A minibinder against a UspA-like universal stress protein

The target, a UspA-like protein from Desulfallaceae or possibly one domain of it: MINKVLLAVDGSENALRAARFTIGLLRSIATARCTIITIVSFTREEARYLGVSDIDYSAALETRVQGLLKDTRELFSREGMVMEEVVLQGDVARNIVHYARDHAFDIIVVGTRGLSNTKGMLLGSVSYKVIQMAHCPVITVK

The starting design, a 65-residue minibinder: MSEEEELFNYLAEEFAELLKNKEEGVAIGVYNEKGEFAPVYFPEKKEVKKIKKFSELVKFLLSLK

The predicted pose of the binder on its target:
Amino acid sequence: MINKVLLAVDGSENALRAARFTIGLLRSIATARCTIITIVSFTREEARYLGVSDIDYSAALETRVQGLLKDTRELFSREGMVMEEVVLQGDVARNIVHYARDHAFDIIVVGTRGLSNTKGMLLGSVSYKVIQMAHCPVITVK
Amino acid sequence: MSEEEELFNYLAEEFAELLKNKEEGVAIGVYNEKGEFAPVYFPEKKEVKKIKKFSELVKFLLSLK
């Protein structure tokens, strides 16, 4: 039974394609609910070290998150699909995997890089780590 | 070999290498956002399946519990 789907979003075109795929799953699996997860690698602790106030950090975080999520939010809204949003700070792959485990997600969906020729890697470093570390199925979308 | 076959083989080989030391888990590659050509790797069985249609992928996911 598929109840909980975690979609990783980083503002890239690959992430948007992954979001479109996820919406297809949600339409096909009536019990499935989606949470989108976005990680901002610049943390509040790092901001404090640089002299940035908590208020200024929070405002910058809000602006950054809006930029990262705008296309995905518009997509879910246009398609009439409900989802929950989670914003975390720090290491991207670790946050994705730990959140999925801690909240009992059934599937993780991530975008991947395109395979243009023998020069490029298909799987980015985040996708690579998530596949190795996850305890649940991982879907990589090209 | 077609572009789709090259992608399938590449993903299947990458998944096998990434998961060679795991006893369980499933890695699924999706060629496009419609899910129309997906290698599925099962480390516990050391097996690769080819799924050609989105409807087949959905049925497969539902079979995983």

The site has three parts. The binder's first strand pairs with target strand V138 to V141, its first helix lies against target L122, Y128 and I131, and its second helix covers a largely nonpolar surface around target F21, L25 and I29. All structures and outcomes come from comparing computed models of the interface, not from measurement. Below, names such as F21 denote target residues, and binder residues are identified by position.

The first mutant carries L to I at positions 7 and 11 of the first helix, where both leucines touch L122 and the former also touches K142. Put simply, it is predicted to stick about as before, and is set aside. Position 7 shifts to L115 while position 11 keeps L122, suggesting tolerance for a differently branched hydrocarbon.

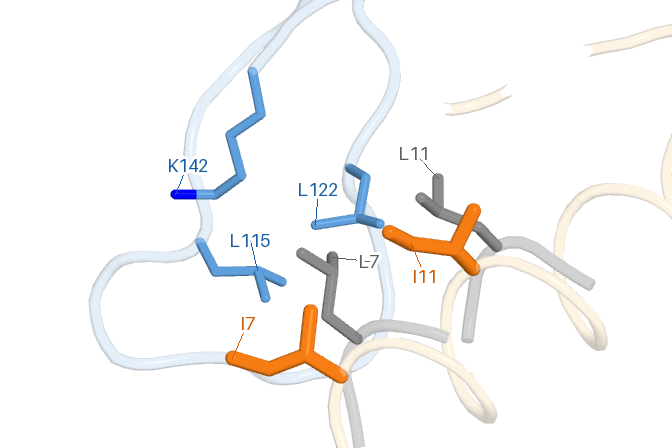
L to I at positions 7 and 11 near L115, L122 and K142, with old side chains gray, new ones orange and target residues blue. Here and below, any dashes link polar atoms that lie close in one sampled model; a bond that most other predictions lack is treated as absent in the text.

Next come I to V at position 28, on the strand against I139, and two second-helix mutations: F to D at position 54, which covers F21, G24, L25 and S28, and L to F at position 61, which meets I107 and I139. Benchmarked against the start, this mutant ranks far lower for predicted binding. It cannot be placed reliably; burying a carboxylate at position 54 is one plausible cause.

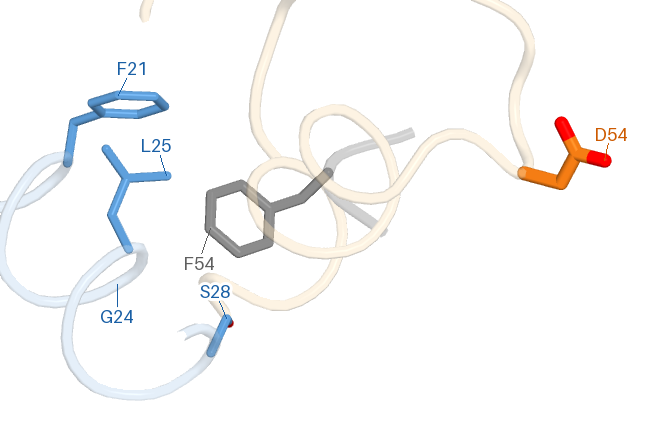
F to D at position 54, overlaid on the earlier pose beside F21, G24, L25 and S28.

Y to F at position 10 and L to G at position 11 alter two contacts with L122. They likely make the binder looser. Its placement becomes uncertain, perhaps because glycine removes a nonpolar side chain and destabilizes the helix.

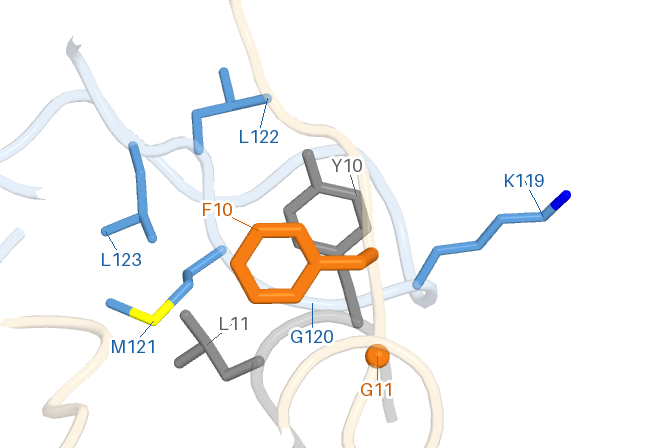
Y to F at position 10 and L to G at position 11, beside K119 through L123.

Y to E at position 10 replaces the same ring beside L122, joined by N to D at position 9 and K to S at position 53, both without lasting contacts. In the model, these render the binder about equally potent, and they are dropped. The glutamate only brushes L115 and L122, but positions 14 and 15 gain L122 and L123 respectively, possibly compensating.

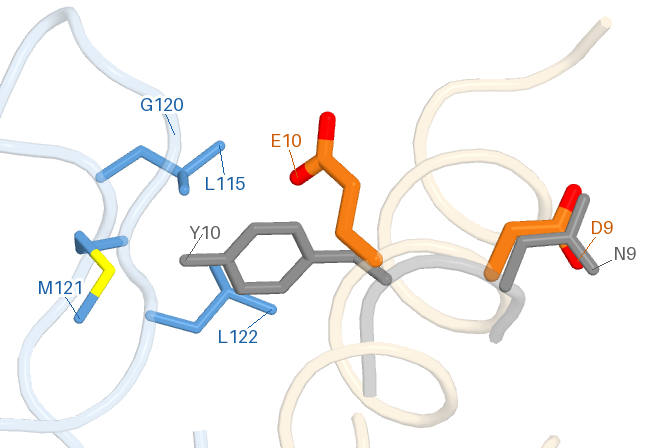
Y to E at position 10 and N to D at position 9, with L115 and L122.

Another mutant combines L to E at position 19, against I131, Y to R at position 31, grazing K142, and L to Q at position 61, against I107 and I139. Calculations indicate that it strongly disfavors complex formation. No dependable arrangement emerges, plausibly because two nonpolar contacts turn polar together.

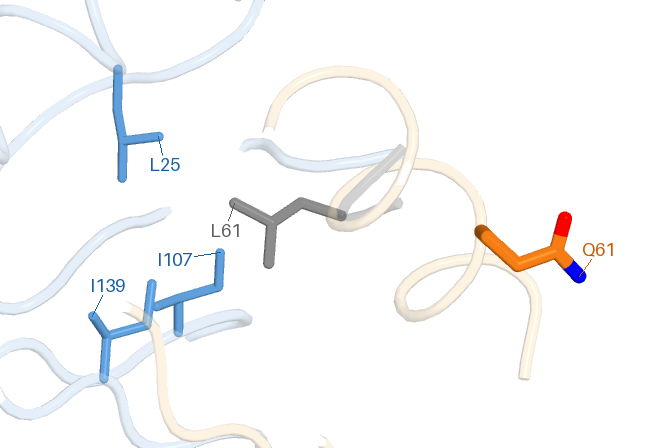
L to Q at position 61, overlaid on the earlier pose near L25, I107 and I139.

K to F at position 22 replaces a loop lysine that hydrogen-bonds to the backbone of Q132 and A134, while L to Y at position 57 alters a second-helix contact with F21. Predicted affinity trails far behind the starting design's. The geometry is unresolved; losing the hydrogen-bond donor or crowding F21 could be responsible.

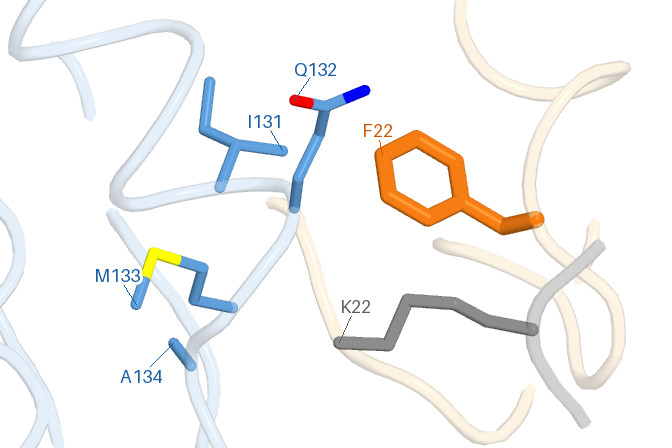
K to F at position 22, beside I131 through A134.

L to D at position 7, which touches L122 and K142, accompanies K to I at position 65, the terminus grazing M1. In short, the binder is expected to hold much as before, and neither mutation is kept. The aspartate forms a salt bridge with K142, while the isoleucine bonds backbone to backbone with M1 and rests against I2, D106 and I107. These new contacts bring no evident gain.

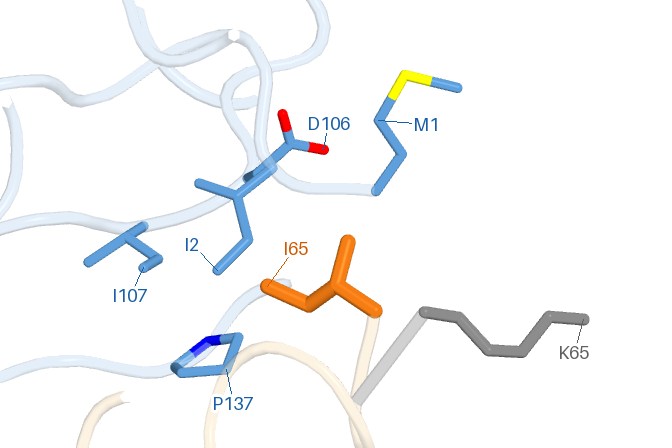
K to I at position 65, with M1, I2, D106 and I107.

K to L at position 22 and L to H at position 57 again replace the partners of the Q132 and A134 backbone and of F21. Against the start, the mutant ranks far lower for computed binding. It finds no trustworthy fit, perhaps because leucine's side chain cannot hydrogen-bond and histidine is rather polar for F21.

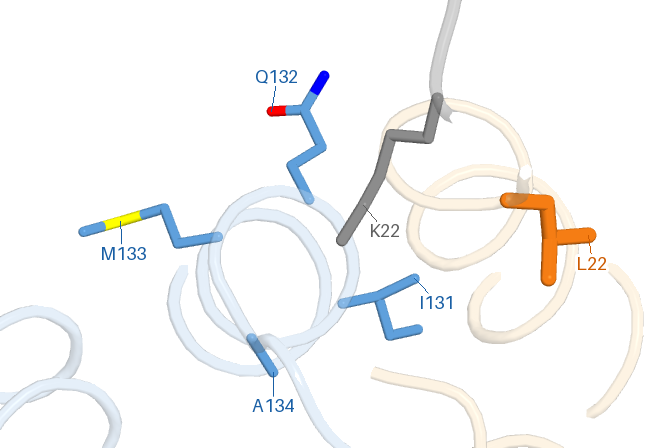
K to L at position 22, overlaid on the earlier pose beside I131 through A134.

F to M at position 15, V to A at position 30 and V to L at position 58 come together. The first touches I131; the second, on the strand, F21, I139 and V141; the third, S28 and I29. The likely result is a looser binder. Methionine only skims the target, alanine keeps its backbone bonds but loses I139, and position 33 loses R20, while leucine retains both partners. Thinner packing may explain the decline.

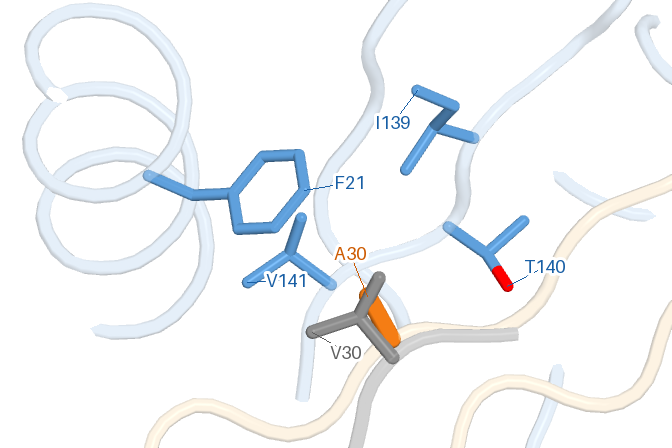
V to A at position 30, with F21, I139, T140 and V141.

L to G at position 19, E to N at position 33 and F to N at position 54 alter contacts with I131, with R17 and R20, and with the F21 patch, respectively. They render the modelled binder far less potent. Its position is undetermined, and the loss of two large hydrophobic side chains is a reasonable suspect.

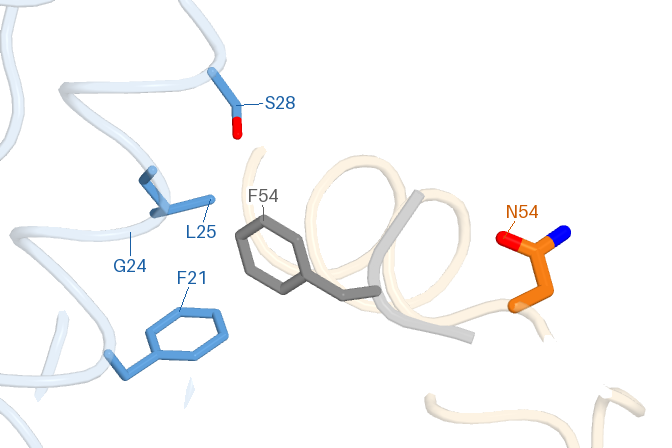
F to N at position 54, overlaid on the earlier pose beside F21, G24, L25 and S28.

L to E at position 18 replaces a first-helix contact with Y128, I131 and Q132, alongside K to R at position 52, a loop residue off the interface. By calculation, the pair strongly favors complex formation, and this becomes the best design so far. The glutamate lies against L123 and hydrogen-bonds to its backbone. Position 19 gains L123 and Y128, position 22 moves its hydrogen bonding to the I131 backbone, and position 10 leaves L122. A carboxylate suits a loop's exposed amides and the arginine makes no lasting contact, so glutamate is the likelier cause, though it is not tested alone.

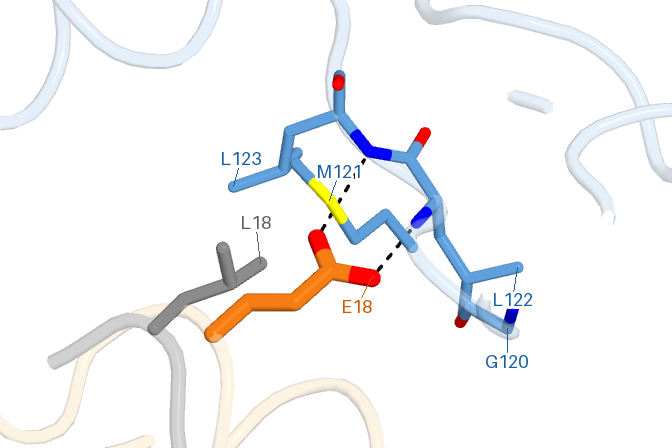
L to E at position 18 beside G120 through L123, with the old binder overlaid on the new pose.

On this background come L to M at position 19, which touches L123, Y128 and I131, and F to W at position 54, over the F21 patch. Expected affinity falls far short of the best design so far. No convincing complex appears; tryptophan may be too bulky, or methionine too flexible.

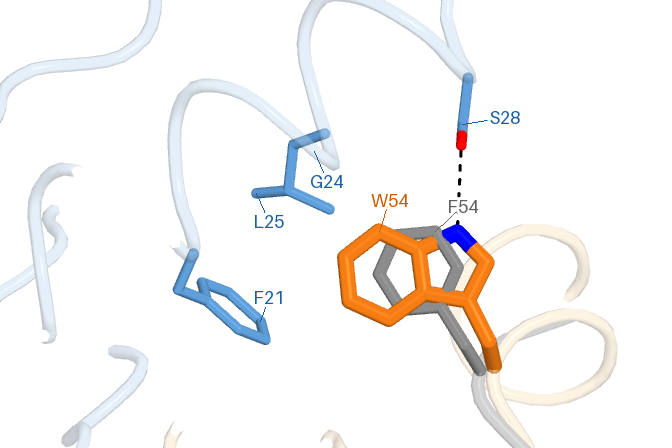
F to W at position 54, with F21, G24, L25 and S28.

I to S at position 28, against I139, is paired with L to Y at position 62, against I2 and I29. Put simply, the binder is predicted to stick far less tightly. Its contacts cannot be assigned, but serine may weaken the strand, and tyrosine may overfill a leucine site.

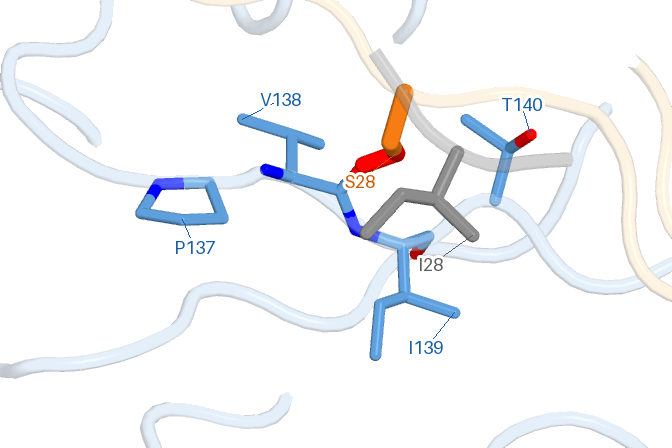
I to S at position 28, beside P137 through T140.

L to W at position 57 and V to E at position 58 change neighbors facing F21 and the S28 and I29 pair, respectively. Beside the best design so far, this mutant ranks far lower for predicted binding. Its placement is unreliable, consistent with added bulk and charge on a snug, mostly nonpolar face.

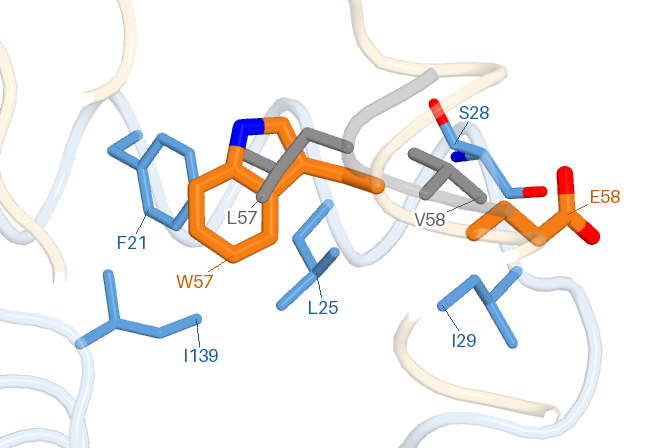
L to W at position 57 and V to E at position 58, near F21, S28 and I29.

K to S at position 22 replaces the donor to the I131 backbone, and K to R at position 65 replaces a lysine now touching M1 and salt-bridging D106. Together they likely make a much looser binder. The model settles on no clear arrangement. Since arginine preserves the charge, serine's short reach seems the likelier problem.

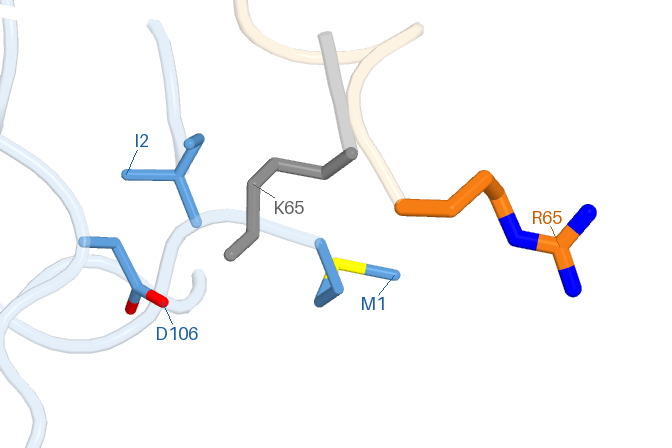
K to R at position 65, with M1, I2 and D106.

F to Y at position 15, G to N at position 29 and Y to F at position 31 change residues in faint contact with L123 and T140, with T140, and with K142, respectively. They render the binder far less potent in the prediction. Tyrosine meets L122 and L123, asparagine hydrogen-bonds to T140, phenylalanine still grazes K142, and position 14 gains L122. These contacts do not explain the loss.

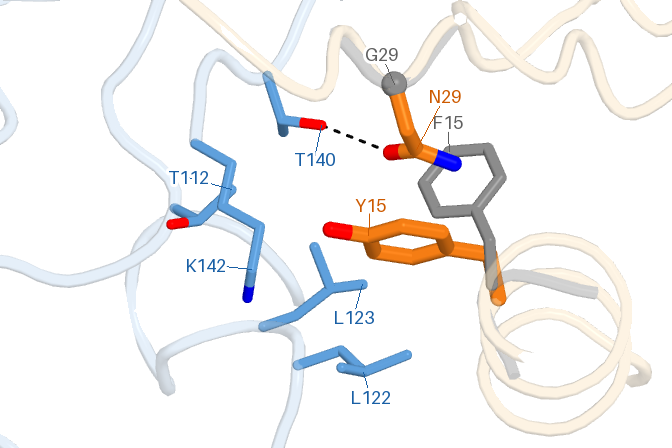
F to Y at position 15 and G to N at position 29, near L122, L123 and T140.

F to Y at position 15, by L123 and T140, recurs with N to D at position 9 and F to I at position 42 in the second strand, both off the interface. Calculations indicate that this disfavors complex formation. Tyrosine only brushes L123, I131 and T140, and position 11 gains M121. The contacts offer no clear reason; the binder's own fold may suffer.

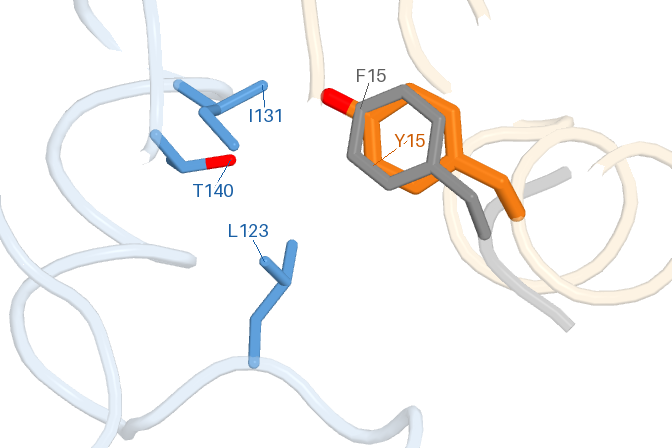
F to Y at position 15, with L123, I131 and T140.

F to Y at position 15 and Y to F at position 31, the light contacts near L123 and K142, now join P to V at position 39, a second-strand residue without target partners. Predicted affinity exceeds that of the best design so far, and all three are kept. Positions 14, 15 and 31 gather on L122, position 31 also presses against K142, and position 61 loses L25. Valine stays off the interface but may steady its strand. Since the same aromatic pair fares badly alongside asparagine 29, keeping that glycine, gaining the valine, or both appears to matter.

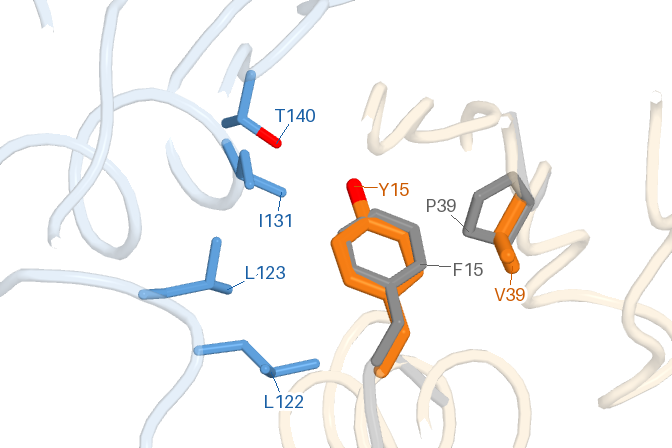
F to Y at position 15 and P to V at position 39, with L122, L123, I131 and T140.

This mutant is the best overall, with predicted binding far above the start. It carries L to E at position 18, K to R at 52, F to Y at 15, Y to F at 31 and P to V at 39.

Its sequence: MSEEEELFNYLAEEYAEELKNKEEGVAIGVFNEKGEFAVVYFPEKKEVKKIRKFSELVKFLLSLK

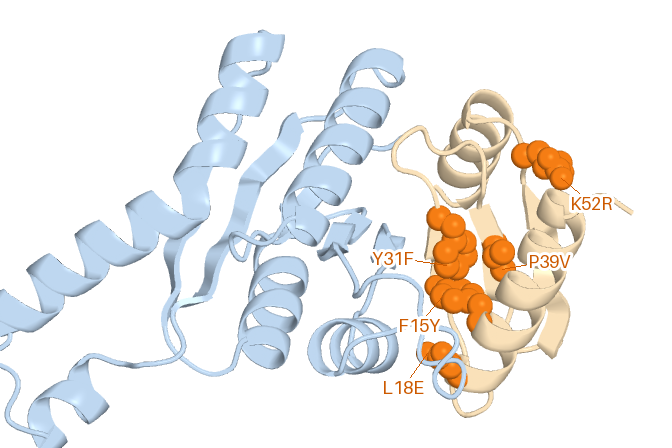
The final complex, with the target pale blue, the binder pale orange and changed side chains as orange spheres.

The predictions favor a binder strand paired along V138 to K142, with branched hydrophobic residues at positions 28 and 30 and probably glycine between them. On the second helix they favor phenylalanine at 54 and aliphatic residues at 57, 58, 61 and 62. Around target L122 to I131, they favor a carboxylate at 18 and lysine at 22 for hydrogen bonds to the backbone, leucine at 19, and nonpolar or aromatic side chains at 11, 15 and 31. Positions 7 and 10 appear tolerant. Although every mutation was judged in combination, the models argue against charge, polarity or larger rings on the second helix's contact face, smaller residues at 28 and 30, glycine in the first helix, and replacing lysine 22.